The target is a YdaS family helix-turn-helix protein.

Target sequence: MNLLEFIKPLDKNALQALATRCDTTPGQLKQVAYGNRRANAALAIALDRETSGVVTCEETRPDIDWAYLRNSPASGETPDASRRPLRRRGERRGEDRRQSERRSGDRRA

Starting nanobody (VHH), numbered sequentially along the chain: QVQLVESGGGLVQAGGTLKLSCAASGSISSITILAWYRQAPGKQRELVASIMSNGSTNYADSVKGRFTISKDNAENTLYLRMNSLKPEDTAVYYCKAIDFSYSDYYHYWGQGTQVTVSS

This is the structural model for those sequences.
């Protein structure tokens, strides 16, 4: 679903609540929805998160290679269980395991 | 707090049908988004279907034409009717409620119900 379709049925209070959650304003959301401004990547991610994937970051920013980012190694608390050689010496390699989807990680819960 | 309880999961043969229910402890009529997610072993949790307060629905491409999301405001229950089930539909299914009210914003997850589709 695109952003315009999503926000059209929202009343003023719901639109304000969404805007606040996305660290933006109702005016900015409307400008992006009508195509007068392009959302930055942070807003695209926030819309995906706060709409629970109804307005995807792929929908908002189709020019960004989200598939590449989702296939990157998990960030944060991942144990260093893999010590295989990187493509370049001394650089953290791209992907090894758990590289498809980043939202939930595969092992927490 | 609003609590969500999923039910209706189980073991079913491929091509079979299941109907999942998500009972809410409070009113769902004004909830902005009600959704079903699923998580297969070793996979990330994914959106399956969603319904907005105005009745607008959205489906993952993998389930379009096979699954139907609906709600019953009088019974405070969200449903997922799953037809033509495939082994790749095997997962724990979760319901989620999201409310964008001006004064309150909250997310609730259910505990999940297991769906197993055998060949």
């Amino acid at each position: 679903m695109n952003l315009l379709e999503f926000i059209k049925p929202l009343d003023k209070n719901a639109l304000q609540a969404l805007a606040t959650r996305c660290d933006t304003t109702p005016g900015q959301l409307k400008q992006v929805a009508y195509g007068n401004r392009r959302a930055n990547a942070a807003l695209a991610i926030a819309l995906d998160r706060e709409t629970s994937g109804v307005v995807t970051c792929e929908e908002t920013r189709p020019d960004i290679d989200w598939a590449y980012l989702r296939n990157s190694p998990a960030s944060g608390e991942t144990p260093d269980a893999s010590r295989r050689p990187l493509r370049r010496r001394g650089e953290r390699r791209g992907e090894d395991r758990r590289q498809s989807e980043r939202r939930s990680g595969d092992r927490r819960a | 707090q609003v609590q969500l309880v999923e039910s209706g999961g189980g073991l079913v043969q491929a091509g079979g049908t299941l109907k999942l229910s998500c009972a809410a402890s409070g009113s769902i009529s004004s909830i902005t988004i009600l959704a079903w997610y699923r998580q297969a072993p070793g996979k990330q949790r994914e959106l399956v279907a969603s319904i907005m307060s105005n009745g607008s629905t959205n489906y993952a491409d993998s389930v379009k034409g096979r699954f139907t999301i609906s709600k019953d405001n009088a019974e405070n229950t969200l449903y997922l009717r799953m037809n033509s089930l495939k082994p790749e539909d095997t997962a724990v299914y979760y319901c989620k409620a999201i409310d964008f009210s001006y004064s309150d914003y909250y997310h609730y997850w259910g505990q999940g119900t297991q769906v197993t589709v055998s060949s």

All structures and changes in binding described here are computational predictions, and none has been checked by experiment.

## Candidate 1: N54T

After N54T, the binder is predicted to hold the target more loosely than the starting design, which remains the running best. In CDR2, both asparagine and threonine rest against target P9, although the binder shifts position. That shared contact does not explain the loss.

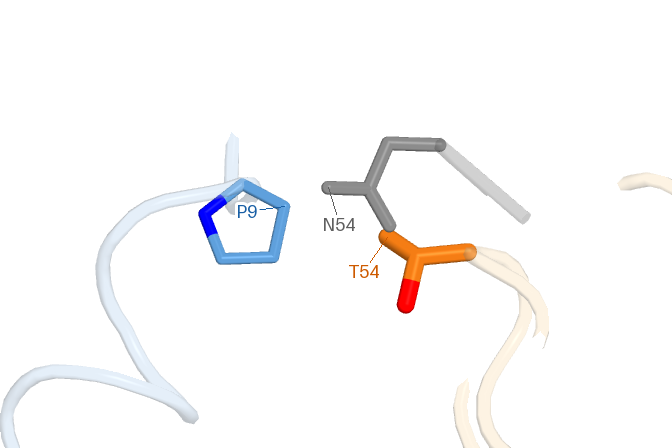
N54T beside target P9, with the old side chain in gray, the new one in orange and the target in blue. Dashes in these pictures mark polar contacts in a single prediction; the text goes by what most predictions agree on, which may be fewer bonds.

## Candidate 2: M52F

With M52F, the binder is expected to bind more strongly. The CDR2 methionine contacts target M1, F6 and P9, and phenylalanine keeps these while reaching L10. As the pose adjusts, binder F100 trades target A14 for A17 and R21. A broad, rigid ring plausibly covers this nonpolar patch better than a flexible chain does. M52F is carried forward.

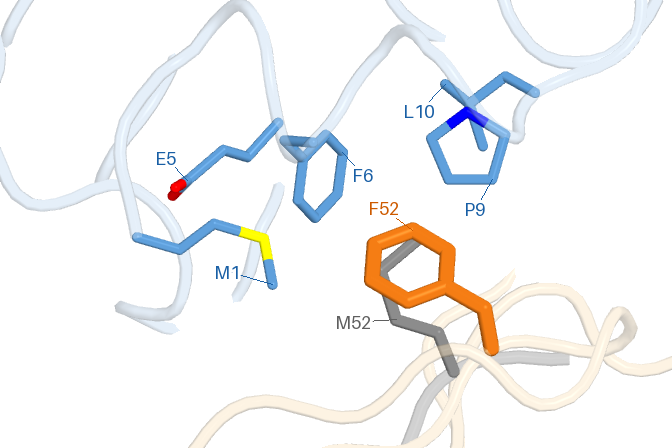
M52F with target M1, E5, F6, P9 and L10.

## Candidate 3: I98V/Y105R

Versus the running best, the I98V/Y105R variant is predicted to be a far weaker binder and is dropped. Before the change, I98 in CDR3 lies against target T51 and S52, while Y105 in the same loop has no consistent partner. The variant cannot be placed reliably on the target. Shortening residue 98 or adding charge at 105 could be responsible, but their effects are not separated.

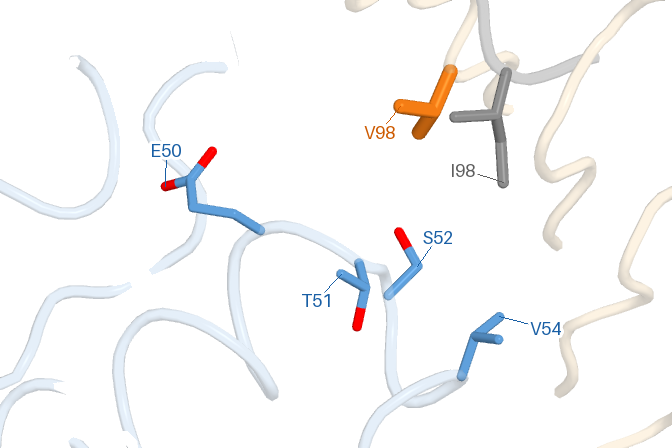
I98V with target E50, T51, S52 and V54.

## Candidate 4: T32I

Following T32I, the modelled complex shows severely impaired binding, so threonine stays. This CDR1 residue only grazes target L10, and the isoleucine variant has no dependable bound structure. So marginal a contact does not account for the size of the loss, though the small polar side chain may help to shape the loop.

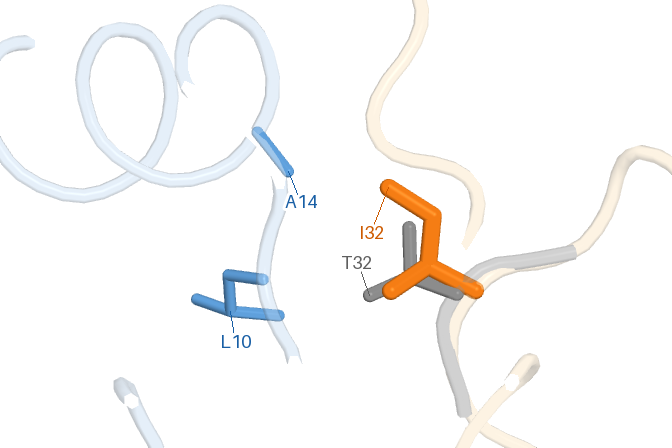
T32I laid onto the earlier design's pose, with target L10 and A14.

## Candidate 5: F52Q/D99Y

After F52Q/D99Y, the binder is computed to grip the target less tightly, and neither mutation is kept. Q52 retains target M1 and P9 and hydrogen-bonds to the F6 backbone, but loses the ring's packing against F6 and L10. Position 99 in CDR3 makes no stable contact in either form.

In the shifted pose, binder K96 hydrogen-bonds to target S52, binder Y105 meets target E50, and binder F100 leaves target R21. The new interactions apparently fail to replace the aromatic packing, although D99Y may also contribute.

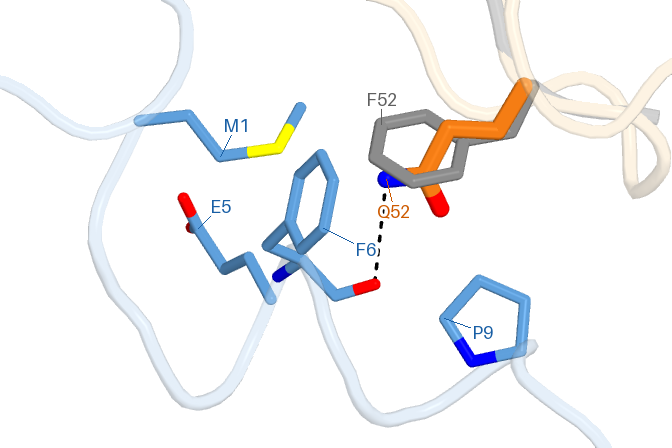
F52Q with target M1, E5, F6 and P9, the old binder laid onto the new pose.

## Candidate 6: S101R

With S101R, the binder is expected to bind much less strongly, and the running best is unchanged. The CDR3 serine lightly brushes target A17 and R21, whereas the arginine variant yields no trustworthy pose. A long, positively charged side chain may crowd this helix or be repelled by target R21.

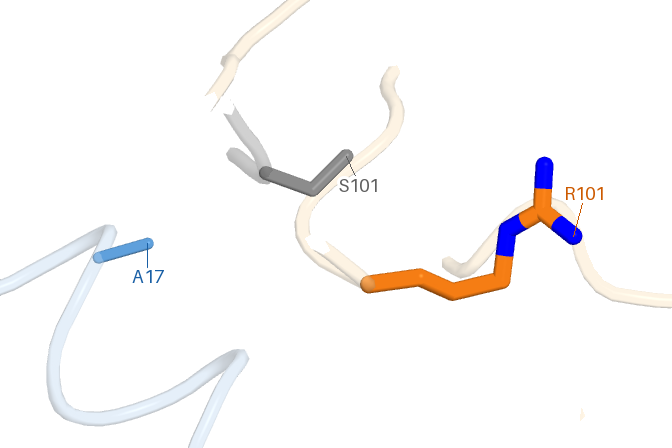
S101R laid onto the earlier design's pose, with target A17.

## Candidate 7: N58F

Versus the running best, the N58F variant is predicted to be the stronger binder. In CDR2, asparagine contacts only target M1, while phenylalanine also lies against E5 in an adjusted pose. The ring probably buries more of the methionine along with the nonpolar stem of the glutamate, extending the patch that binder F52 covers. N58F joins M52F in the running best.

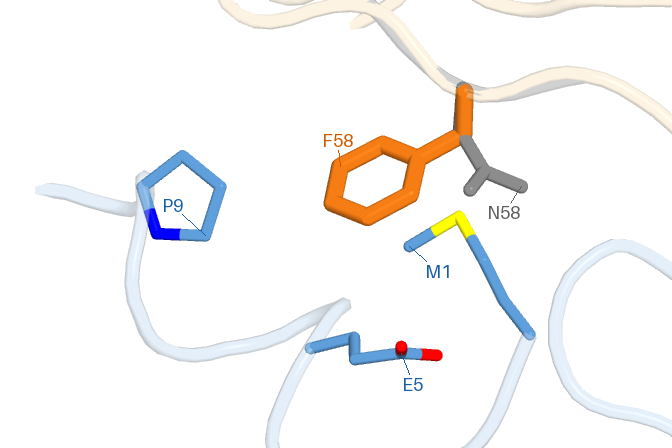
N58F with target M1, E5 and P9, the old binder laid onto the new pose.

## Candidate 8: I33V/Y102S

Following I33V/Y102S, the modelled complex shows improved binding, and both mutations are carried forward. Valine in CDR1 sits against target F6 as isoleucine does. Residue 102 in CDR3 keeps its hydrogen bond to target R21, which uses the binder's backbone and so does not need the tyrosine ring. Framework L47 of the binder gains contact with target M1 as the pose moves. Smaller side chains may let the binder settle better, but this candidate cannot assign the gain to either mutation.

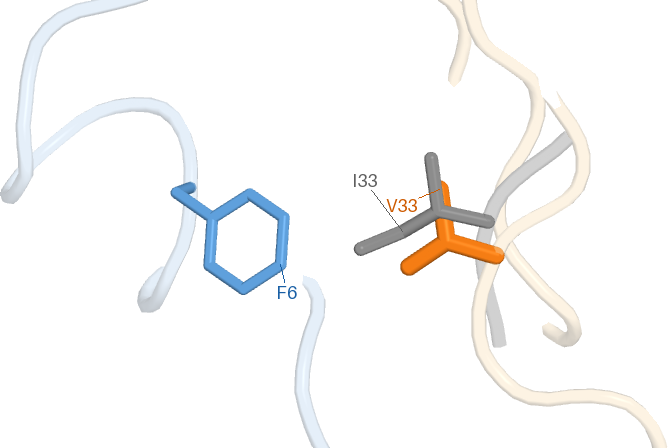
I33V beside target F6.

## Candidate 9: V33I/I98L

After V33I/I98L, the binder is predicted to hold on more loosely than the running best, and the pair is discarded. The restored I33 still touches target F6, while L98 keeps target T51 but gives up S52. The pose shifts, and binder L47 loses target M1. Extra bulk at 33 or different branching at 98 could be disturbing the fit.

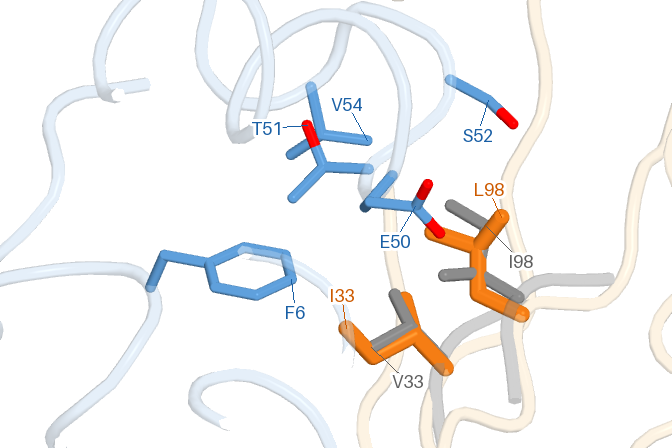
I98L and V33I with target F6, E50, T51, S52 and V54.

## Candidate 10: H107D

With H107D, the binder is expected to bind about as strongly as before, so histidine is retained. Neither side chain at this CDR3 position engages the target consistently, which may be why a negative charge is tolerated. Binder L47 again parts from target M1 as the pose moves, suggesting that this contact alone is not decisive.

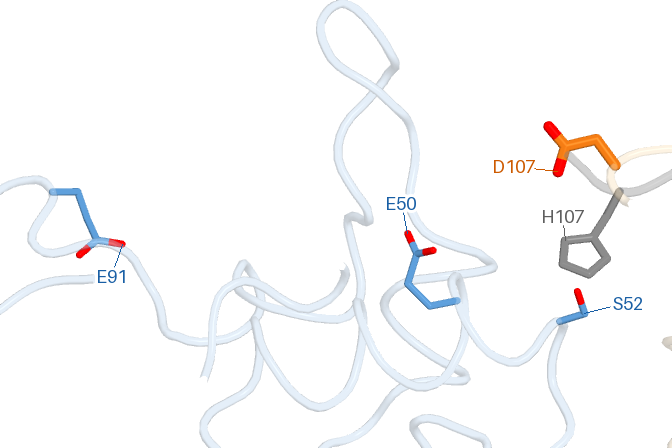
H107D with target E50, S52 and E91.

## Candidate 11: N54W/F100R

Versus the running best, the N54W/F100R variant is computed to be much the weaker binder and is set aside. Binder N54 rests on target P9 and hydrogen-bonds to its backbone, and F100 in CDR3 nestles among target F6, A17, L18 and R21. No reliable pose emerges after the change. Tryptophan removes the amide, while arginine would bring positive charge into a largely nonpolar site beside another arginine. Either could be damaging.

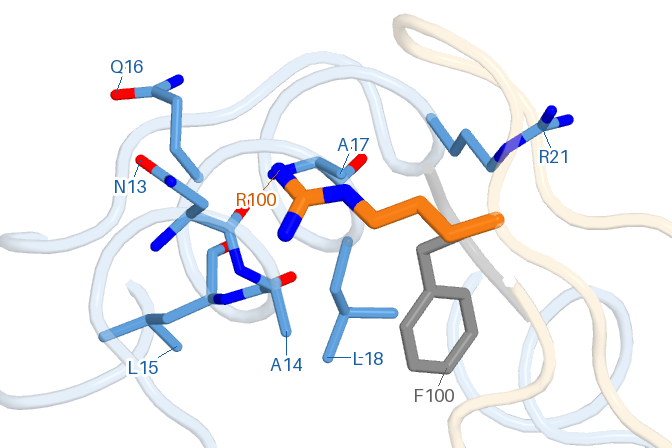
F100R laid onto the earlier design's pose, with target N13, A14, L15, Q16, A17, L18 and R21.

## Candidate 12: I98L

Following I98L alone, the modelled complex shows essentially unchanged binding, and isoleucine stays. Leucine keeps target T51 and exchanges S52 for F6, while a shift brings binder framework residue Y37 against target V54. These changes appear to balance. This variant differs from candidate 9 only at position 33, which points to V33I as the source of that loss, at least alongside L98.

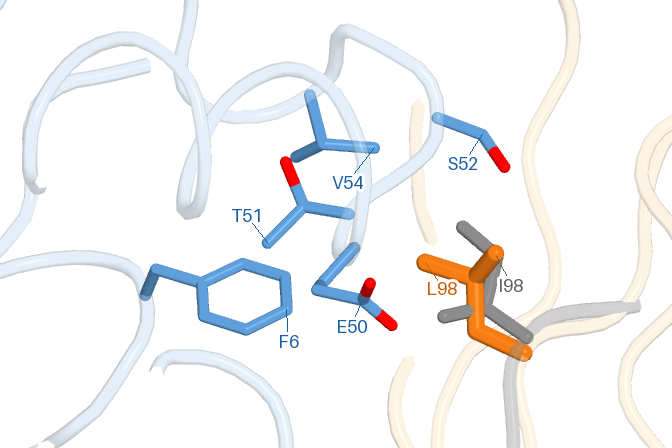
I98L with target F6, E50, T51, S52 and V54.

## Candidate 13: S101T/S103L

After S101T/S103L, the binder is predicted to hold the target about as tightly as the running best does, and the pair is not adopted. In CDR3, S101 now has no regular partner, and threonine only skims target A17. Residue 103 brushes target R21 as either serine or leucine. Although the pose moves, both side chains seem too peripheral to bury much surface.

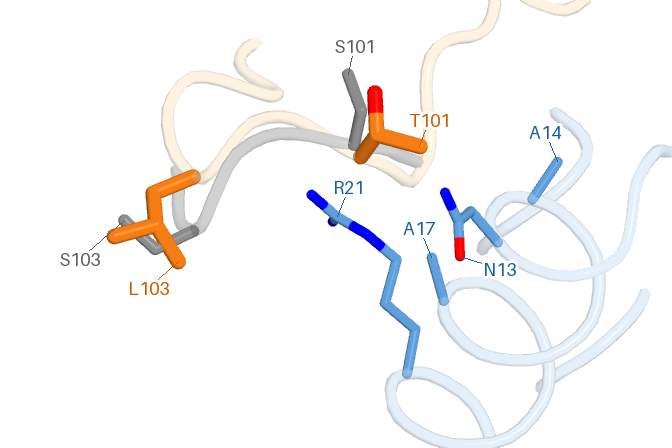
S103L and S101T with target N13, A14, A17 and R21.

## Candidate 14: I31A

With I31A, the binder is expected to bind more strongly, and the mutation enters the running best. Neither isoleucine nor alanine at this CDR1 position has a lasting contact with the target. In the altered pose, binder Y37 gains target V54 and binder I98 loses target T51. These contacts do not readily explain the improvement, which may arise indirectly through the shape of CDR1.

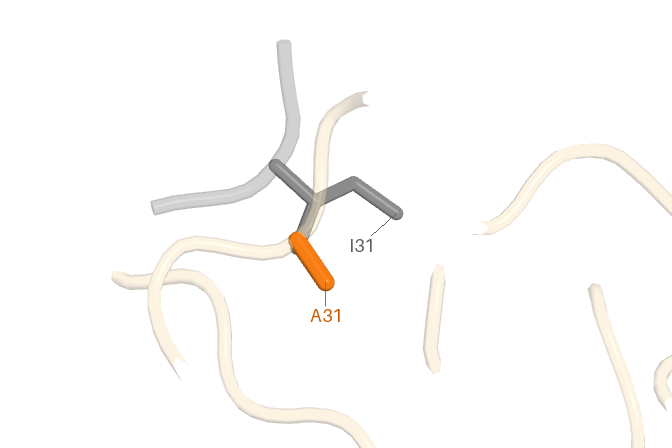
I31A, with no target residue close enough to be drawn.

## Candidate 15: F52Y/F100Q

Versus the running best, the F52Y/F100Q variant is predicted to be far weaker, so both phenylalanines remain. Binder F52 covers target M1, F6, P9 and L10, and binder F100 covers target F6, A17, L18 and R21. The variant has no well-defined placement. Both mutations put polar groups where nonpolar surfaces meet, and burying such groups without hydrogen-bond partners is likely to be costly. The share due to each is unknown.

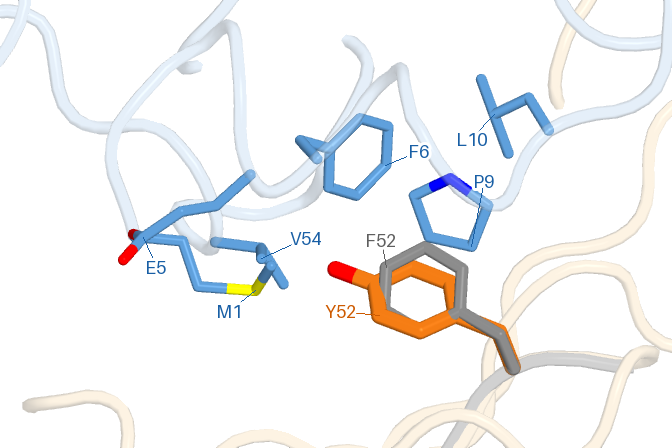
F52Y laid onto the earlier design's pose, with target M1, E5, F6, P9, L10 and V54.

## Candidate 16: F52R

Following F52R, the complex shows greatly impaired binding in the prediction, and the mutation is rejected. It removes the ring that spans target M1, F6, P9 and L10, and the arginine's contacts cannot be assigned with confidence. Together with the advantage of phenylalanine over methionine, this single change suggests that the patch favors a broad hydrophobic group over a flexible or charged one.

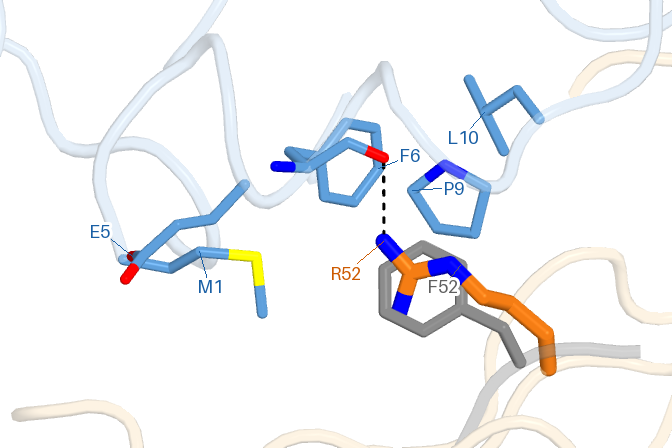
F52R with target M1, E5, F6, P9 and L10.

## Candidate 17: F58D

After F58D, the binder is computed to hold the target far more loosely, and F58 is kept. The ring lies across target M1 and E5, while the aspartate variant finds no convincing pose. Aspartate offers little nonpolar surface and would probably repel E5. The similarly sized but neutral asparagine supports a bound pose in earlier designs, which hints that charge adds to the cost of losing the ring.

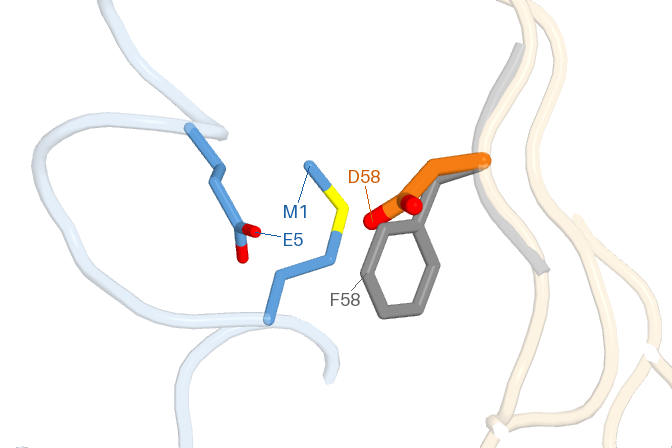
F58D laid onto the earlier design's pose, with target M1 and E5.

## The final design and what the target favors

The overall best is candidate 14, which carries I31A/I33V/M52F/N58F/Y102S. It is predicted to bind far better than the starting design, and its interface is modelled with confidence.

Final sequence: QVQLVESGGGLVQAGGTLKLSCAASGSISSATVLAWYRQAPGKQRELVASIFSNGSTFYADSVKGRFTISKDNAENTLYLRMNSLKPEDTAVYYCKAIDFSSSDYYHYWGQGTQVTVSS

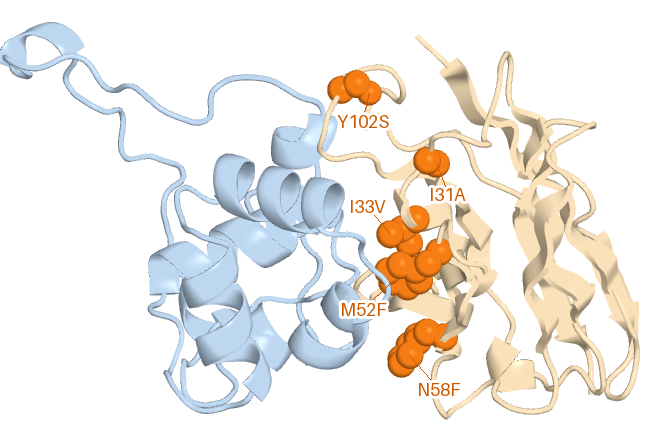
The whole final complex, with the target in pale blue, the binder in pale orange and the side chains that differ from the start as orange spheres.

The predictions favor a binder that covers the nonpolar surface around target F6 with aromatic rings. Binder F52 spans target M1, F6, P9 and L10, and binder F58 extends that cover over target M1 and E5. Single mutations support both choices. Binder F100 bridges target F6 and the helix bearing A17, L18 and R21, although its importance is inferred only from contacts and paired mutations.

Around these rings, the predictions favor a compact valine at binder position 33 and accept isoleucine or leucine at 98. Asparagine is preferred to threonine at 54, where it hydrogen-bonds to the backbone of target P9 in the final model, with binder S56 also resting on that proline. The framework takes part as well: binder Y37 hydrogen-bonds to the backbone of target S52 and touches V54, and binder L47 meets target M1 and V54. Binder K96 and I98 also lie against target S52. Away from direct contact, alanine is preferred to isoleucine at binder position 31.

The predictions argue against arginine at binder positions 52 and 101, aspartate at 58, isoleucine at 32 and, less certainly, polar or charged replacements for F100. The peripheral mutations H107D and S101T/S103L are tolerated but bring no predicted gain.